A phenylalanine at the end of a helix was the landmark of this site, on a bacterial transposase of the IS3/IS911 family. The binder was a nanobody of 122 residues. Read every binding effect here as a prediction drawn from modelled structures, with nothing measured. Numbering runs sequentially along each chain rather than by an antibody scheme.

Target sequence: MSEKQRKSFTAQFKAKVALEAIRGEKTLNEIGREFGIHPNLVGQWKREVQEHAAGLFEAKRGPKPADPLADPEKL

Starting nanobody: QVQLQESGGGLVQAGGSLRLSCAASGNINALSISGWYRQAPGKEREFVAGIIVDVPLRYADSVKGRFTISRDNAKNTVYLQMNSLKPEDTAVYYCAVLYIKLSPGGTNRFYWGQGTQVTVSS

In silico complex, binder last:
């Protein structure tokens, strides 16, 4: 069994990998080999970032502006 | 704590150009998803352009081919280059940034700028 079976990846590493996939200059397989990661994980992290982005961009009005006096529980 | 400062708005003739900037202060060790939005008088705020770090991802149909979003990572600044401006582009332009972590229990943090006025006269 590989010692990487249950490895916990840092948020920074995941973001770096996901960004490479989003750039589109390399295939998921190439990124996987370069970073030592199964291509399915590269694809998963790419999709997670894209889902957050879609949430932000598809909200026609965007999230509400922060207002320090309007709703304390959102601060 | 992150603060966003927009700049570059102003009055411009139709057909002209402006470049908006959104500078983020503070150190954030997280992936940024940034967007520009605008709100014209009497209208709802609408999405204009979005970028993941320095990779442009989406433009509203009304601005495609005329506006370009970009980011200077060293300056922590997102830009909106607006060419071939039309009176219909008149609005207050807001930047927004979502910082995300791809970790269980990671906290996403969201920030708006205060807005910058763009006025395009015929």
């Amino acid at each position: 069994m590989s010692e990487k079976q249950r490895k916990s990846f840092t948020a920074q590493f995941k973001a770096k990998v996901a960004l490479e996939a989003i750039r589109g200059e390399k295939t998921l397989n190439e990124i996987g080999r370069e970073f030592g990661i199964h291509p399915n994980l590269v694809g998963q992290w790419k999709r997670e970032v894209q889902e957050h982005a879609a949430g932000l961009f598809e909200a026609k009005r965007g999230p509400k502006p922060a207002d320090p006096l309007a709703d304390p529980e959102k601060l | 704590q992150v603060q966003l400062q927009e700049s570059g708005g102003g009055l411009v003739q139709a057909g002209g150009s402006l470049r908006l900037s959104c500078a983020a202060s503070g150190n954030i060790n997280a992936l940024s998803i940034s967007g520009w939005y605008r709100q014209a008088p009497g209208k709802e705020r609408e999405f204009v352009a979005g970028i993941i770090v320095d990779v442009p991802l989406r433009y509203a149909d009304s601005v495609k081919g005329r506006f370009t979003i970009s980011r200077d990572n060293a300056k922590n600044t997102v830009y909106l280059q607006m060419n071939s401006l039309k009176p219909e582009d008149t609005a207050v332009y807001y930047c927004a940034v979502l910082y995300i972590k791809l970790s269980p229990g990671g906290t996403n943090r969201f920030y708006w700028g205060q807005g910058t006025q763009v006025t395009v006269s015929s």

That phenylalanine, target F57, lay against binder I33, F47, L57 and R58. Beside it ran a largely nonpolar helical surface, including target A15, L19, I22, V49, A53 and L56, which the nanobody's three CDR loops covered. Target K14 and R23 offered polar contacts, and the nanobody's framework met the target loop around R61 and P63. Each design below carried one edit to the running best, which at first was the starting sequence.

Relative to the running best, V55->Y in CDR2 was predicted to bind far worse. The binder's valine had packed against target R23, whose long side chain offers a nonpolar stretch beneath its charged tip. With tyrosine, the complex had no reliable modelled arrangement. A large, rigid ring may have been too much for this spot, though there were no new contacts to confirm that.

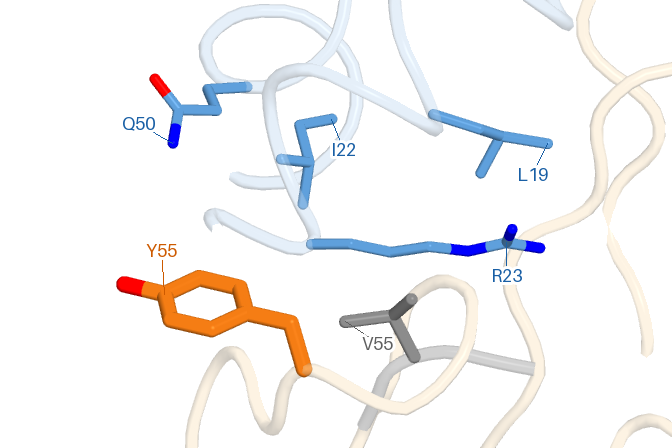
V55->Y is shown with target L19, I22, R23 and Q50, with the old side chain in gray, the new one in orange and target residues in blue. Here and below, any dashes link polar atoms that lie close in one sampled model; only those that persist from model to model count as bonds in the text.

When S34->P was tested in CDR1, it came out far behind the running best in predicted binding. The serine had only grazed target F57, yet the proline design could not be placed on the target with confidence. Proline restricts the backbone and removes an amide hydrogen, so it may have disturbed the strand that positions the binder's neighbouring I33.

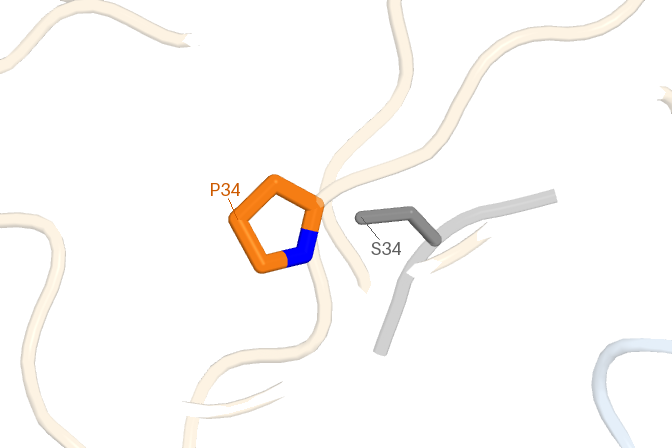
S34->P is shown close up, with no target residue near enough to be drawn.

With R58->K in CDR2, the binder's predicted hold on the target tightened. Arginine had packed on target F57 and formed a salt bridge with target E58. Lysine kept the packing and lost the bridge, so the contacts did not explain the gain. Its slimmer tip may simply have fitted better beside the ring, and the salt bridge was evidently dispensable. K58 was carried forward in the new running best.

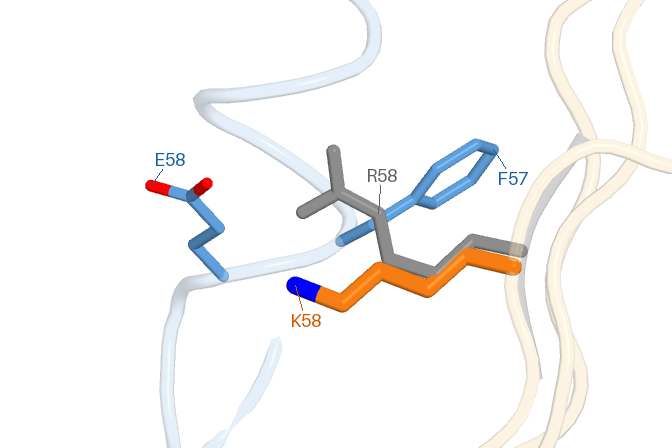
R58->K is shown with target F57 and E58.

For the I33->V variant, binding was expected to fall far below that of the running best. This CDR1 isoleucine had sat in the middle of the site, against target H52, A53, L56 and F57. Valine is just one carbon smaller, but it left no dependable bound structure. The likely lesson was that this hollow had to be filled completely, and that an edit which looks conservative can be costly at the centre of an interface.

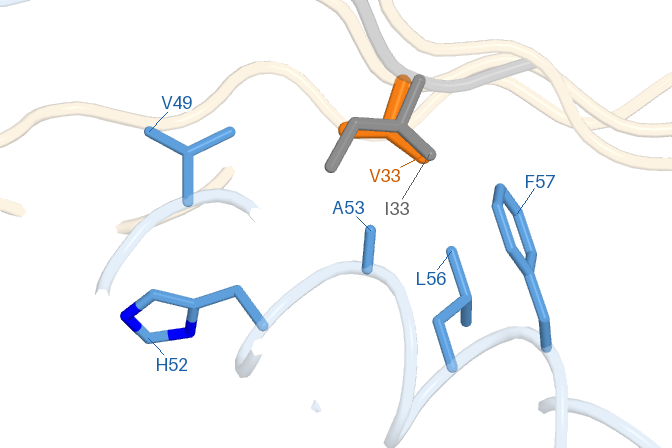
I33->V is shown with target V49, H52, A53, L56 and F57.

In the model, K101->P in CDR3 made the binder much less sticky toward the target. Lysine had rested on target A11, whereas proline made no lasting contact. The losses spread: binder N29 left target Q12, binder I100 left target V49, and the backbone hydrogen bond from binder L102 to target K14 disappeared. That pattern suggested that proline had reshaped the loop and pulled its neighbours out of position.

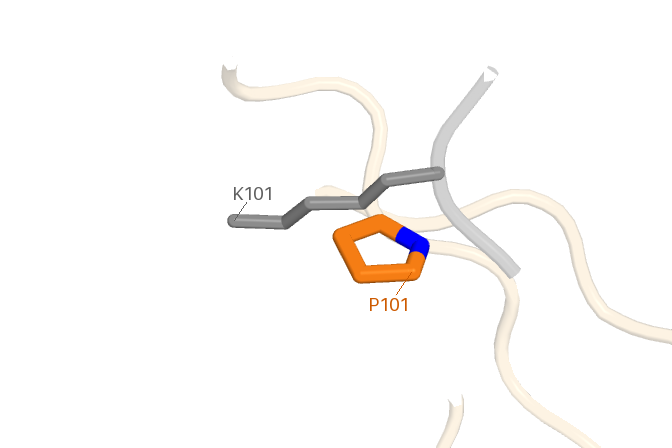
K101->P is shown with the old binder laid onto the new pose, and no target residue is close enough to be drawn.

Compared with the running best, I51->A in CDR2 was predicted to bind far more weakly. The isoleucine had made only glancing contact with target F57, but the alanine design yielded no trustworthy complex. In nanobodies this position usually points into the domain's own core. Shrinking it may have undermined the loop that presents binder I52 to target I22, V49 and A53.

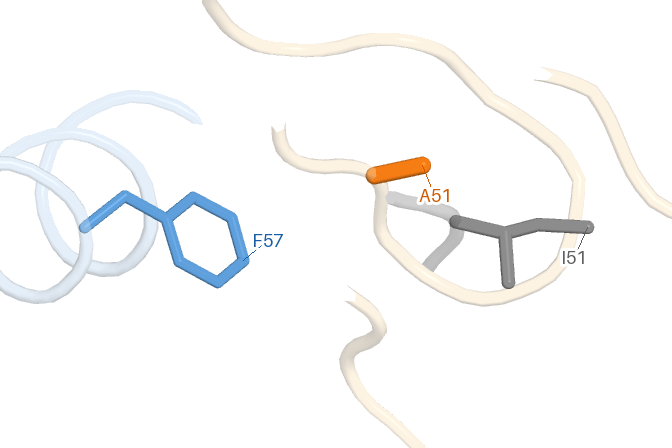
I51->A is shown with target F57.

Y111->L, in CDR3, finished behind the running best in predicted binding. Tyrosine had just brushed target E73, and leucine had no consistent partner. Elsewhere, binder Y37, L98 and L102 gained packing on target L56, H52 and W45 respectively, while binder K101 lost target A11. These shifts suggested that the tyrosine had helped set the shape of CDR3. The added contacts did not amount to a better design.

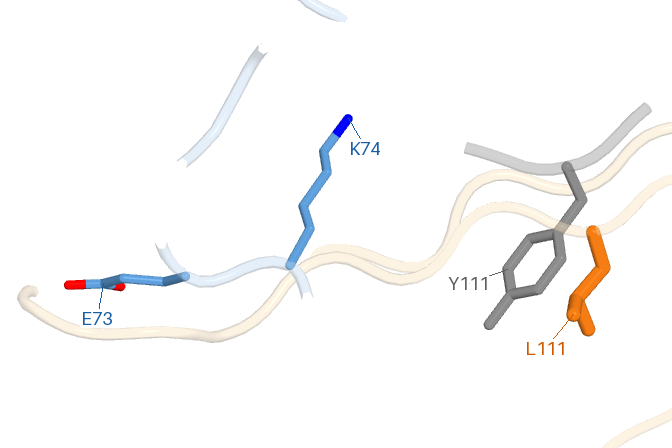
Y111->L is shown with target E73 and K74.

With Y111->N, the modelled hold on the target loosened greatly. A small polar amide replaced the ring that had skimmed target E73, and no convincing bound arrangement emerged. Together with the leucine result, this suggested that bulk and nonpolar surface supported the loop here, with leucine a partial substitute for tyrosine and asparagine a much poorer one.

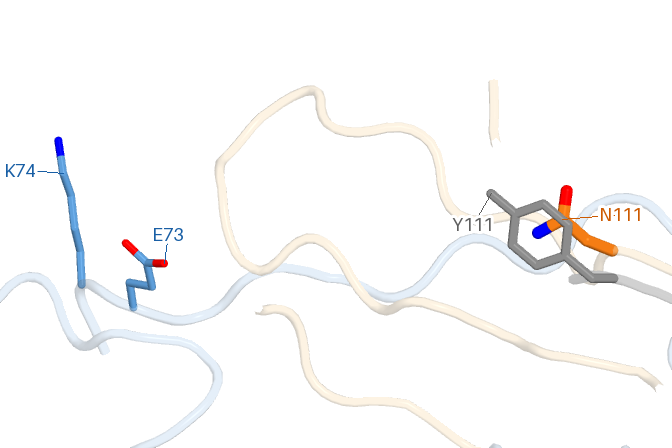
Y111->N is shown with target E73 and K74.

For F110->Y, also in CDR3, binding was expected to decrease relative to the running best. Both rings packed on target L56 and P63, so the contacts alone did not account for the loss. Tyrosine differs only by a hydroxyl, which may have been crowded or poorly hydrated against these nonpolar partners.

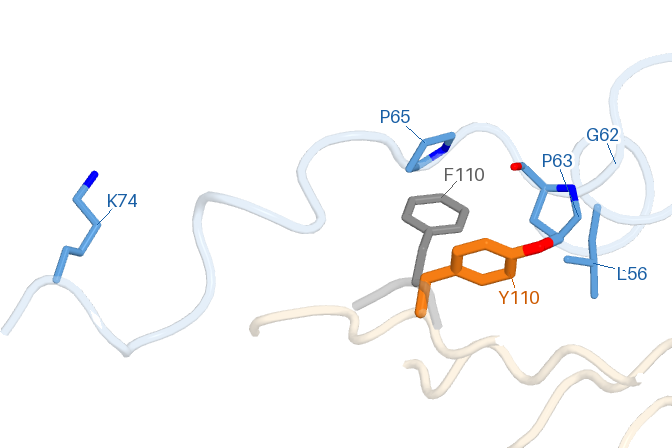
F110->Y is shown with target L56, G62, P63, P65 and K74.

V53->D in CDR2 rendered the binder stickier toward the target, according to the prediction. Aspartate packed on target L19 as valine had, and binder N29 lost its packing on target Q12. Neither observation explained the improvement. An acid might have suited the neighbourhood of the positively charged target R23, or favoured the turn in CDR2, but no new salt bridge appeared. D53 joined K58 in the running best.

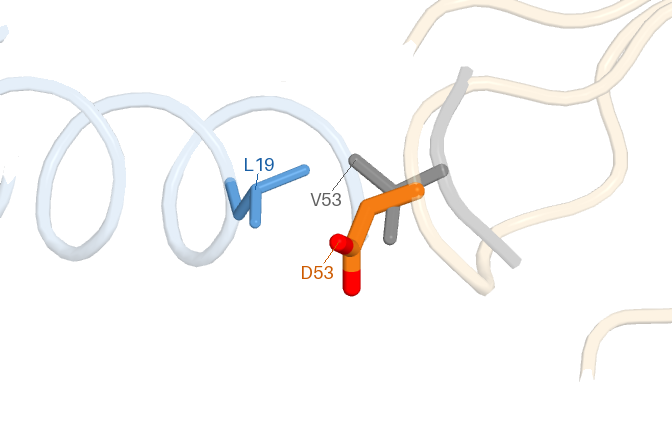
V53->D is shown with target L19.

Relative to that running best, L102->R in CDR3 was predicted to bind far worse. Leucine had packed on target K14 and V49 while its backbone hydrogen-bonded to K14. The arginine design found no credible placement. A longer, positively charged side chain was plausibly a poor match for a nonpolar niche bordered by a lysine.

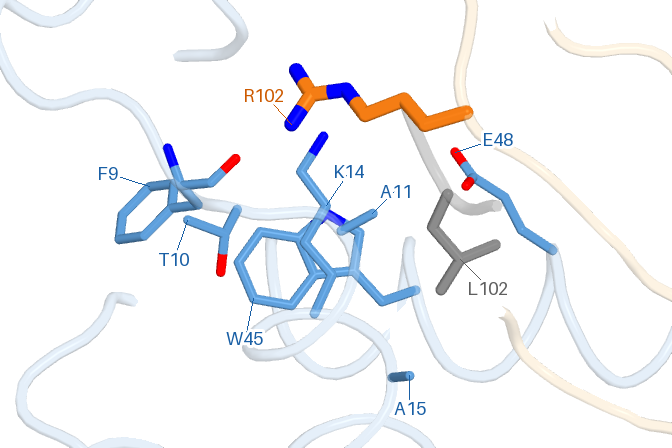
L102->R is shown laid onto the earlier design's pose, with target F9, T10, A11, K14, A15, W45 and E48.

When D54->I was tested in CDR2, its predicted binding trailed the running best by a wide margin. Aspartate had formed a salt bridge with target R23, which isoleucine hardly reached. Binder V55 also lost its packing on R23, and binder W112 lost target P65. A new salt bridge between binder E44 and target K60 did not compensate. Unlike the bridge given up at binder position 58, the pairing with R23 appeared to anchor its part of the interface.

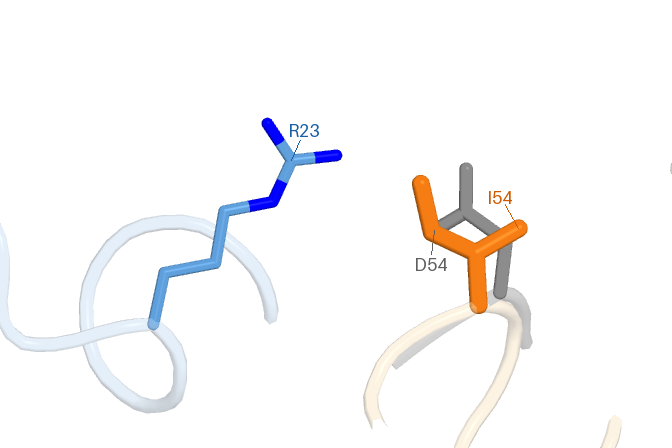
D54->I is shown with target R23.

With N29->I in CDR1, the predicted hold became much looser. Asparagine had been only lightly in touch with target Q12, and the isoleucine design did not settle into a reliable complex. So faint a contact could not explain so large a loss. Asparagine tolerates backbone angles that a branched isoleucine resists, so the shape of the loop may have been at stake.

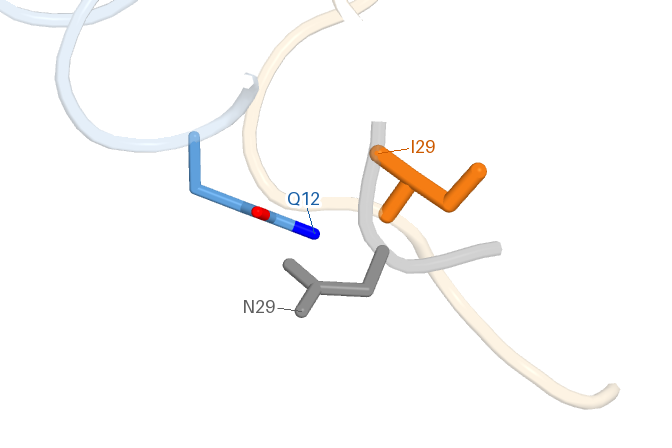
N29->I is shown with target Q12.

For S34->G in CDR1, binding was expected to drop far below the running best. Glycine grazed target L56 and F57 just as serine did, while binder K101, over in CDR3, lost its packing on target A11. The local contacts offered no explanation. Since both flexible glycine and rigid proline had fared badly here, serine probably helped maintain the binder's own structure.

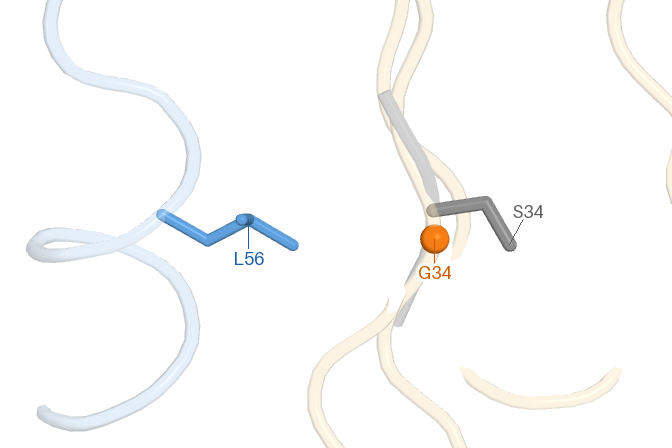
S34->G is shown with target L56.

V55->I in CDR2 made the binder stickier toward the target in the model. Isoleucine kept valine's packing on target R23 and also reached target I22, although binder W112 lost contact with target P65. The extra carbon probably filled a little spare nonpolar space. Read alongside the tyrosine design, this suggested room for modest growth but not for an aromatic ring. I55 was carried forward with D53 and K58.

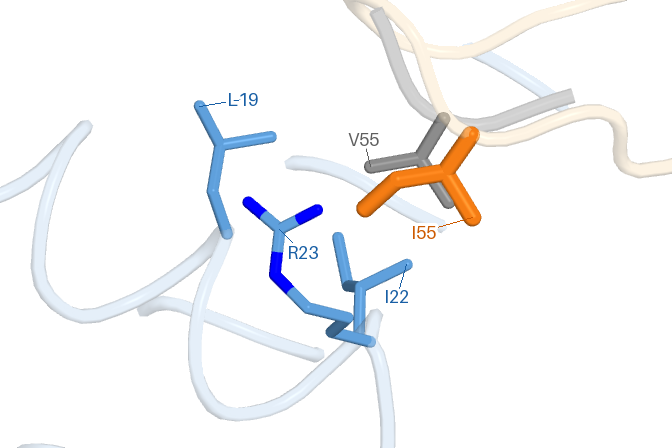
V55->I is shown with target L19, I22 and R23.

Against the running best, G50->K at the start of CDR2 was predicted to bind far worse. Glycine had lain just within reach of target F57, and the lysine design produced no dependable complex. The absence of a side chain had probably left room for the target's ring and helix, whereas lysine would have pushed bulk and charge into that space.

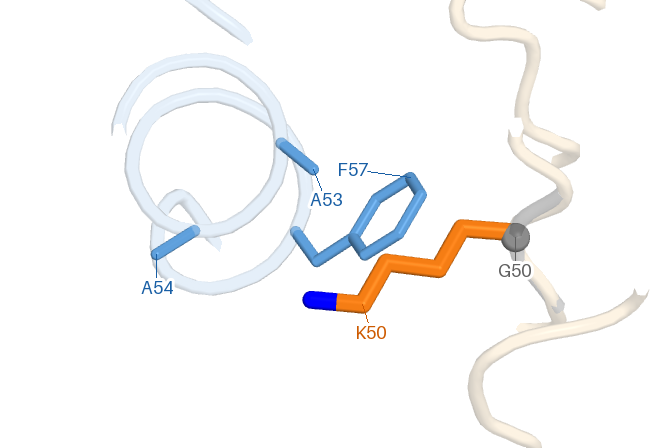
G50->K is shown laid onto the earlier design's pose, with target A53, A54 and F57.

The best design overall was R58->K + V53->D + V55->I, with all its edits in CDR2. It was predicted to bind far better than the starting nanobody, although confidence in its modelled interface was only moderate.

Final nanobody: QVQLQESGGGLVQAGGSLRLSCAASGNINALSISGWYRQAPGKEREFVAGIIDDIPLKYADSVKGRFTISRDNAKNTVYLQMNSLKPEDTAVYYCAVLYIKLSPGGTNRFYWGQGTQVTVSS

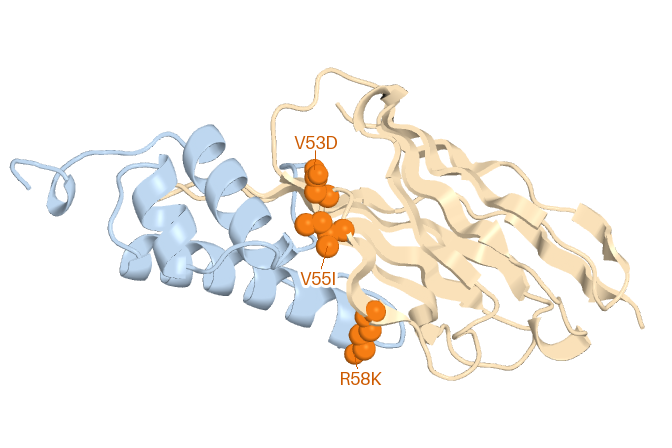
The whole final complex is shown with the target in pale blue, the binder in pale orange and the side chains that differ from the start as orange spheres.

Taken together, the predictions favoured closely fitted nonpolar side chains over the target's helices. That meant binder I33 against target H52, A53, L56 and F57, binder L102 against target K14 and V49, and binder F110 against target L56 and P63. Binder L31, I52 and I100 extended this surface, and framework residues Y37, E44, R45 and F47 met the target from L56 to G62, though none of these was varied. Around target L19, I22 and R23, the preferred binder residues were aspartate at 53, a salt-bridging aspartate at 54 and a medium-sized aliphatic side chain at 55. Beside target F57, lysine was preferred to arginine at binder position 58, and glycine to lysine at 50.

The predictions argued against shrinking binder I33, removing the charge at 54, placing a ring at 55, adding a hydroxyl at 110, introducing a long basic side chain at 50 or 102, and putting proline at 34 or 101. They also favoured keeping binder N29, S34, I51 and Y111, which scarcely met the target but seemed to hold the binding loops in shape.